Sequence edits in a nanobody designed against a Peribacillus lipoprotein

The target is the small peptidoglycan-associated lipoprotein from Peribacillus.

Target sequence: MKQKTFLYSILAFFSLMLTSCSSLHLDEASILDKYKNKLIFFSNESNYMNEIEYYDALLELDDEYPSDIPDLKTLTAADNNHDFESFHIKKTPAIYITSEKGVIGQISGSSVSKRDIKKTITKALESKH

Starting nanobody, numbered sequentially rather than by an antibody scheme: QVQLQESGGGLVQPGGSLRLSCAASGRGGGLSRFSWFRQAPGKEREFVAVAIGFGGRLFYADSVQGRFTVSRDDAKNTVYLQMNSLKPEDTAVYYCAIARYSLSEDSYDYWGQGTQVTVSS

Backbone model:
């Protein structure tokens, strides 16, 4: 009885320590609760050619991994200003990859290549183990 | 392989409305870009509208902004162009196009054969 109670106390203590640390990803994850386990695309360019590398990367990934890509959520500043502020989005287009614990990858800017976008997404998704 | 078939063209009076449809056979993909282009007699083909496959982003040419609406029905593998407040200047052959595996700017892999829209009294 004391050994089981002691083990439960250790597990509870670790859980409390994790929840009380303000520098952990847990605080950032709580900001992202409605967007856990997503591909989040921040799209605000007026010329779609500034976003074409991102569209092409997502098309190729969907073709290559048709059931492995997380739900995609596309956000614009006009409809989602609060989310742009919450993620501190300064550059579009941008992709953020999220897990249960927080942001696990990101890439932004209109001059990034399709190859680098695909690499960022696949590397982040592989790290979710 | 994707084949595109436009329909819904016809003769309409100025100020009227028309809805074009573009049915894709084969796997069009939920992330594909579906676009409408048009070509008037003696003119180059011009961009009209695009429906981006993810997130529902829609882009329009300035000449049709506020009058035309592009939309998708993924269950029917079909894209639509609702054309309101039609003008004689909208008279053209309207083409549907889809980009899959596009590796160049404004390239589209598949095109429909076109449907005629004529706006005249």
């Amino acid at each position: 009885m004391k050994q089981k109670t002691f083990l439960y106390s250790i597990l509870a203590f670790f859980s409390l320590m994790l929840t009380s640390c303000s520098s952990l990803h847990l605080d950032e994850a709580s900001i992202l609760d409605k967007y856990k386990n997503k591909l989040i695309f921040f799209s605000n360019e007026s010329n779609y050619m500034n976003e074409i590398e991102y569209y092409d990367a997502l098309l190729e990934l969907d073709d290559e991994y048709p059931s492995d890509i997380p739900d995609l959520k596309t956000l614009t500043a006009a409809d989602n200003n609060h989310d742009f502020e919450s993620f501190h989005i300064k550059k579009t287009p941008a992709i953020y990859i999220t897990s249960e614990k927080g942001v696990i990858g990101q890439i932004s800017g209109s001059s990034v290549s399709k190859r680098d976008i695909k690499k960022t997404i696949t590397k982040a998704l592989e790290s979710k183990h | 392989q994707v084949q595109l078939q436009e329909s819904g063209g016809g003769l309409v009076q100025p100020g009227g409305s028309l809805r074009l449809s573009c049915a894709a056979s084969g796997r069009g993909g939920g992330l594909s870009r579906f676009s409408w282009f048009r070509q008037a007699p003696g003119k180059e083909r011009e961009f009209v509208a695009v429906a981006i496959g993810f997130g529902g982003r829609l882009f329009y040419a300035d000449s049709v902004q506020g009058r035309f609406t592009v939309s998708r029905d993924d269950a029917k593998n079909t894209v639509y162009l609702q054309m309101n407040s039609l003008k004689p200047e909208d008279t053209a052959v309207y083409y549907c196009a889809i980009a899959r595996y596009s590796l160049s700017e404004d390239s589209y892999d598949y095109w429909g054969q076109g449907t005629q829209v004529t706006v005249s009294s």

All structures and outcomes described here are computed predictions, and none has been checked by experiment.

The first step, I52R+R57S, moves an arginine from position 57 to position 52 in the binder's CDR2 loop. The starting design, which is the current lead, has no reliable placement on the target, so neither original residue has assignable contacts. The variant scores below the lead and is dropped. Its own placement is also uncertain, leaving no structural explanation.

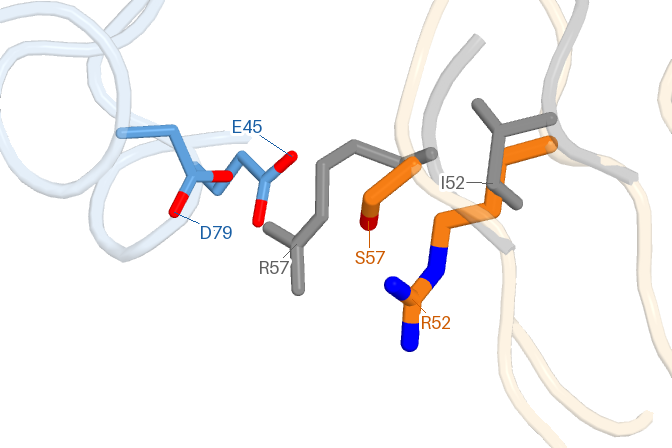
I52R+R57S near target E45 and D79, with the earlier binder overlaid on the new pose, old side chains in gray, new ones in orange and target residues in blue. Only one of the repeated predictions is pictured each time, with dashes for its possible hydrogen bonds; some don't hold up in repeat predictions, and the text doesn't count them.

Y101K exchanges an aromatic ring in CDR3, whose partners are unknown, for a flexible, positively charged side chain. The modelled interface deteriorates. The added charge does not settle the nanobody on any particular site.

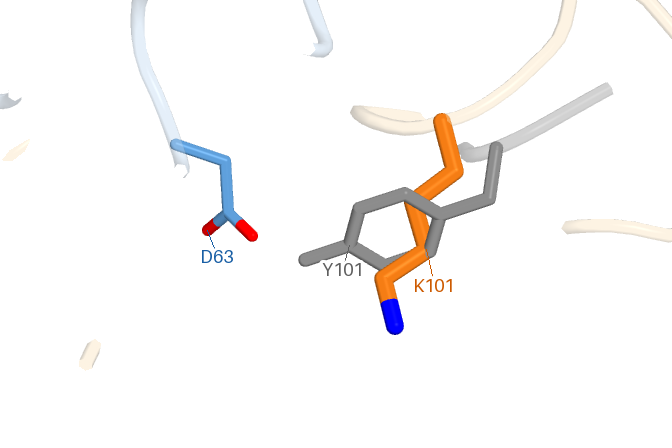
Y101K on the binder, shown with target D63.

R57K keeps the positive charge at this CDR2 position but replaces the broad guanidinium group with a compact amine. The result falls below the current lead. Without a dependable pose for either design, the difference cannot be traced to a contact.

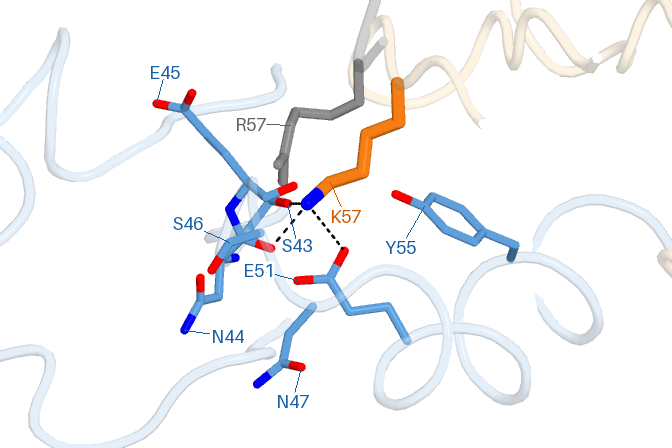
R57K with target S43 to N47, E51 and Y55.

E105F puts a large hydrophobic ring in place of a CDR3 glutamate that has no defined partner. This variant scores below the starting design, and how it meets the target remains unresolved.

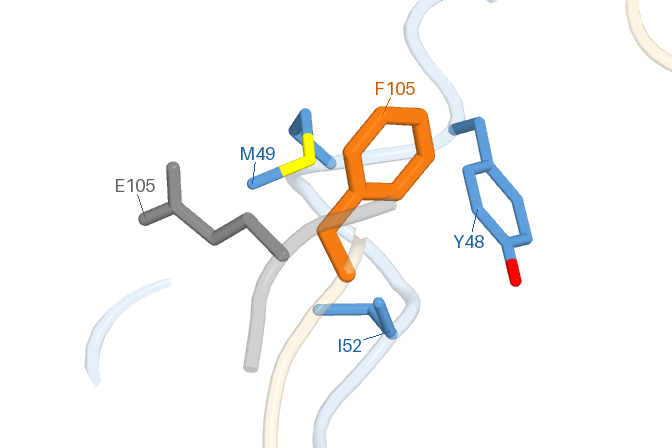
E105F beside target Y48, M49 and I52.

Also in CDR3, S102Y turns a small polar residue into a bulky aromatic one while retaining a hydroxyl group. The modelled interface deteriorates. The pose is too uncertain to show whether the extra bulk is responsible.

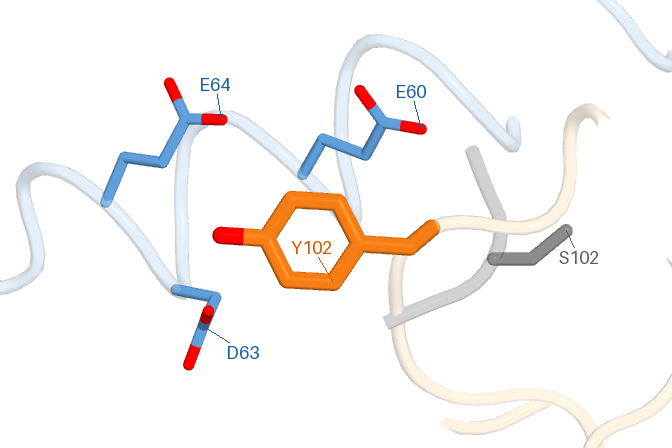
S102Y with target E60, D63 and E64, the earlier binder superposed on the new pose.

G55D+R57Q makes CDR2 more negative, adding a carboxylate at a flexible glycine and replacing the arginine with a neutral amide. The pair scores below the current lead. No trustworthy contacts emerge, and the effects of the two edits cannot be separated.

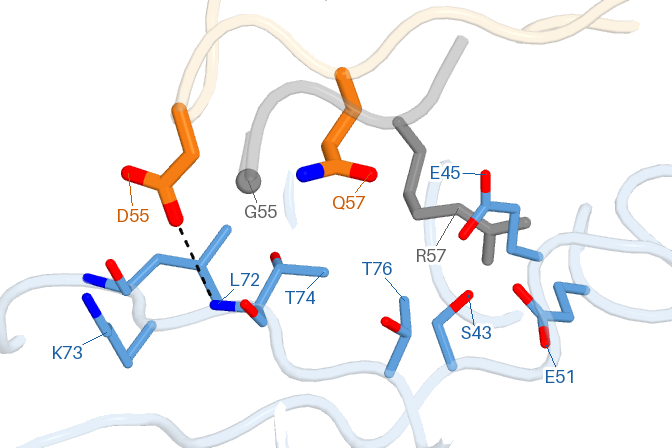
G55D+R57Q among target residues including S43, E51, L72, T74 and T76.

E105P removes a negative charge from CDR3 and restricts the backbone with a proline ring. With this edit the modelled interface deteriorates. The binder still lacks a settled position, so the cause is unclear.

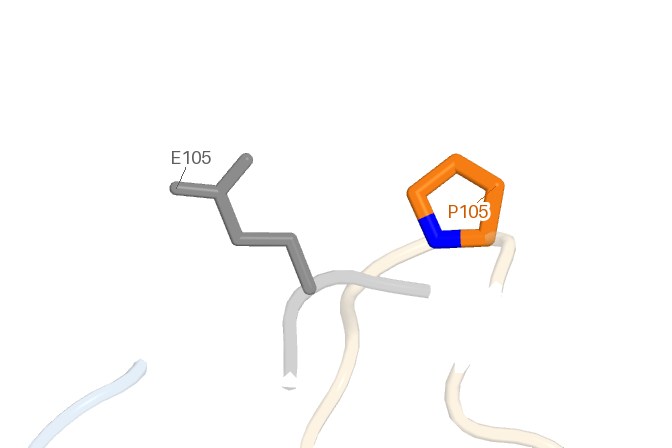
E105P, with the earlier binder overlaid on the new pose and no target residue near enough to draw.

E105I+D106F replaces adjacent acidic residues in CDR3 with hydrophobic ones. The variant ranks below the starting design. Its more nonpolar loop yields no well-defined docking arrangement to interpret.

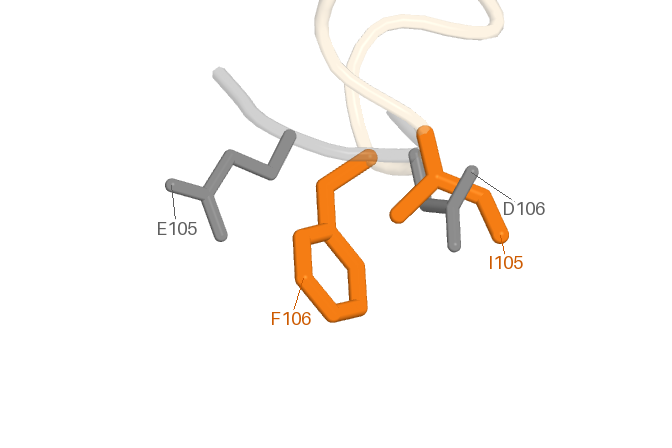
E105I+D106F, with the earlier binder superposed on the new pose and no target residue within drawing range.

S102G+Y108F strips a hydroxyl group from each of two CDR3 positions, with the glycine also freeing the backbone. The modelled interface deteriorates, again with no reliable contacts to explain why. The starting design remains the current lead.

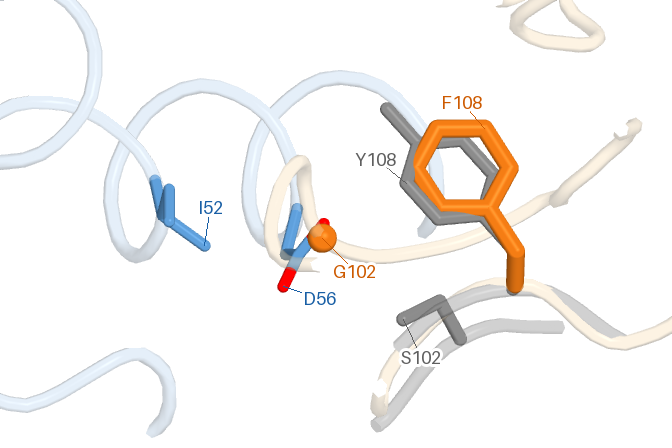
S102G+Y108F with target I52 and D56, the earlier binder laid over the new pose.

R100E+S104K reverses one charge in CDR3 and adds a positive charge further along the loop, at positions with no established partners. The variant scores above the starting design and becomes the current lead. The nanobody now adopts a credible pose, although neither its E100 nor its K104 touches the target consistently. The benefit may be indirect, through loop shape or charge distribution, and it cannot be assigned to either edit alone.

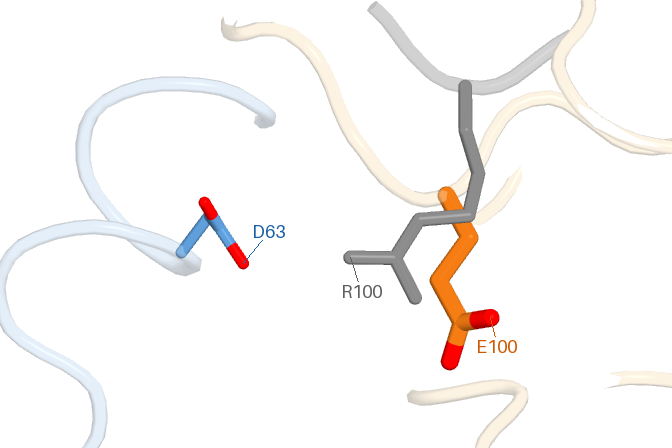
The R100E edit, shown with target D63.

G28I adds a branched side chain to a CDR1 glycine that makes no persistent contact with the target. The modelled interface deteriorates sharply, and the edit is discarded. The variant can no longer be placed reliably. Glycine allows backbone angles that isoleucine disfavors, so a distorted loop is a plausible cause, though no direct contact accounts for the loss.

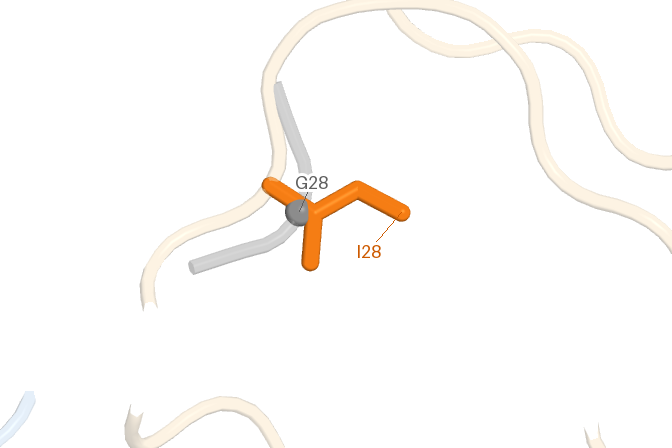
G28I, with the variant overlaid on the earlier design's pose and no target residue close enough to show.

F54I substitutes a smaller aliphatic side chain for a CDR2 phenylalanine that rests against target Y55, L58 and L72. The modelled interface improves, and the edit joins R100E+S104K in the current lead. The pose shifts, with binder I54 keeping target L58 and L72 and exchanging Y55 for L59 and D62. The backbone of binder G55 gains a hydrogen bond to target T74, and binder L103 now lies against target Y48 and I52. Isoleucine probably fits this largely hydrophobic patch between helix and strand in a way that lets the neighboring residues seat better.

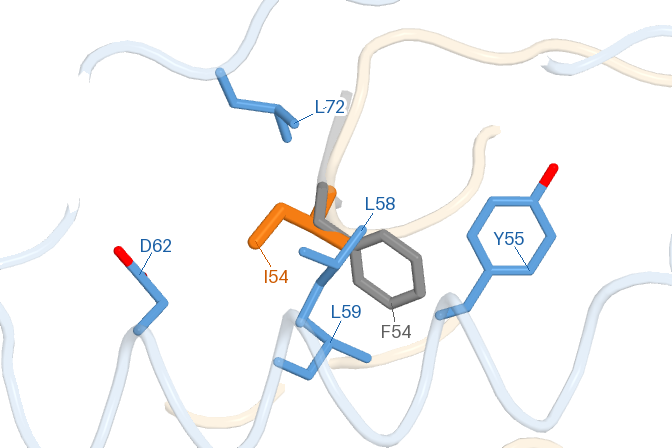
F54I with target Y55, L58, L59, D62 and L72, the earlier binder superposed on the new pose.

I52H places an imidazole ring in CDR2, where the binder's isoleucine contacts target Y48 and Y55. The variant scores far below the current lead and is not kept. It loses the defined pose altogether, which suggests that these tyrosines are better served by a branched nonpolar partner than by a flat, polar histidine.

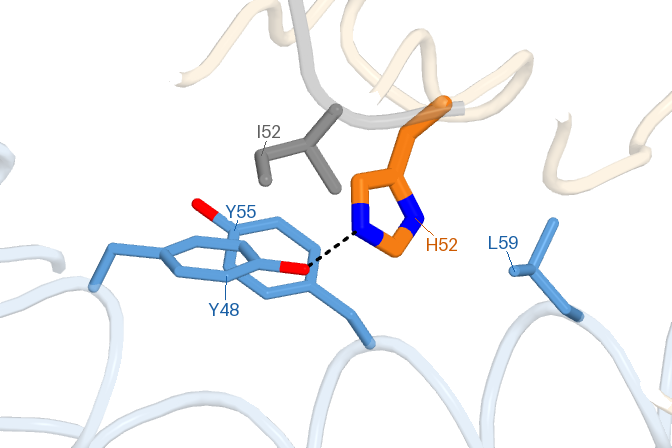
I52H on the binder, with target Y48, Y55 and L59.

S102N+E105P alters two CDR3 residues of the current lead: S102, which hydrogen-bonds to target D56, and E105, which has no lasting target contact. The modelled interface improves markedly, and both edits are carried forward. Binder N102 bonds to target D56 through its backbone and also forms hydrogen bonds with target E60 and K114. Binder P105 nestles against target M49 and I52, and its backbone hydrogen-bonds to target Y48.

Elsewhere, binder F47, I54 and Y101 gain packing against target Y48, Y55 and D56, respectively. Target Y48 loses its hydrogen bond with binder R33 and its contact with binder L103, and binder I54 leaves target D62. The longer asparagine plausibly reaches polar partners that serine cannot, while proline covers a nonpolar patch. E105P alone scores below the starting design, so any benefit it brings appears to depend on S102N or the edits already retained. Neither edit can take sole credit.

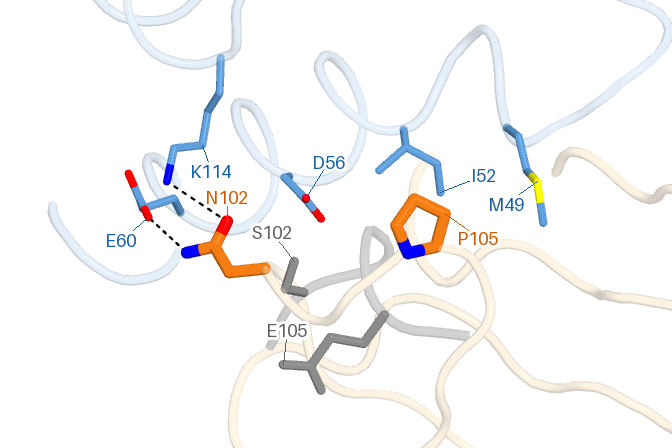
S102N+E105P with target M49, I52, D56, E60 and K114.

F34M replaces a CDR1 phenylalanine that does not steadily engage the target with a flexible methionine. The result is far below the current lead, which stays unchanged. The methionine makes no stable target contact either. Binder S32 gains a hydrogen bond to target D56, but the bonds from binder G55 to target T74 and from binder N102 to target E60 disappear, as does the packing of binder P105 on target M49. The phenylalanine may support the loops from within the nanobody fold, which would explain such scattered effects.

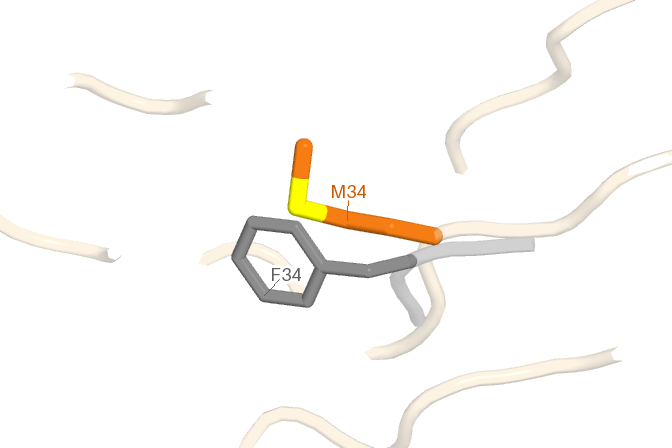
F34M on the binder, with no target residue near enough to appear.

Y101R+P105I changes two contact residues in CDR3. Binder Y101 lies along target D56, L59 and E60 and hydrogen-bonds to D63, while binder P105 touches target M49 and I52 and bonds to Y48 through its backbone. The modelled interface deteriorates substantially, and the pair is rejected. Binder R101 forms a salt bridge with target D63 but lacks the tyrosine's packing, and binder I105 keeps the nonpolar contacts without the backbone bond. Although binder F59 gains contact with target Y55, binder R33 leaves target Y48, and binder N102 loses its bonds to target E60 and K114. A charge pair seemingly cannot make up for the lost ring packing and loop constraint, though each edit's share is unknown.

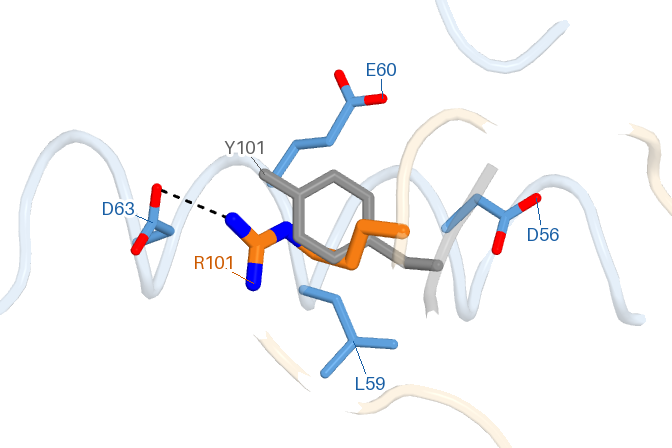
The Y101R edit with target D56, L59, E60 and D63.

The best design overall carries F54I+R100E+S102N+S104K+E105P. It scores far above the starting nanobody, and its interface is predicted with confidence.

Final sequence: QVQLQESGGGLVQPGGSLRLSCAASGRGGGLSRFSWFRQAPGKEREFVAVAIGIGGRLFYADSVQGRFTVSRDDAKNTVYLQMNSLKPEDTAVYYCAIAEYNLKPDSYDYWGQGTQVTVSS

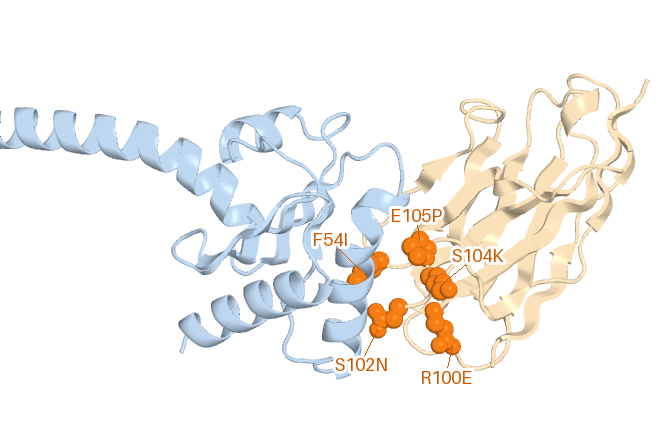
The whole final complex, with the target in pale blue, the binder in pale orange and the side chains that differ from the start as orange spheres.

For this target, the predictions favor a binder that covers the exposed nonpolar side chains of its helices and makes hydrogen bonds around them. Target Y48 is central, contacted by binder R33, F47, V50, I52 and F59. In CDR2, isoleucine is preferred over histidine at position 52 and over phenylalanine at position 54, where it meets target Y55, L58, L59 and L72. Binder G55 supplies a backbone bond to target T74, while binder R57 hydrogen-bonds to target S43 and forms a salt bridge with target E51.

In CDR3, the favored combination is a tyrosine at 101 lying along the acidic helix, an asparagine at 102 reaching target D56, E60 and K114, and a proline at 105 against target M49 and I52. Binder E100 and K104 are favored as a pair despite making no steady contact. The predictions argue against trading packing residues for polar or charged ones, even where a salt bridge can form. They also favor leaving binder G28 and F34 in place, since residues outside the contact surface may hold the loops in the shape this site needs.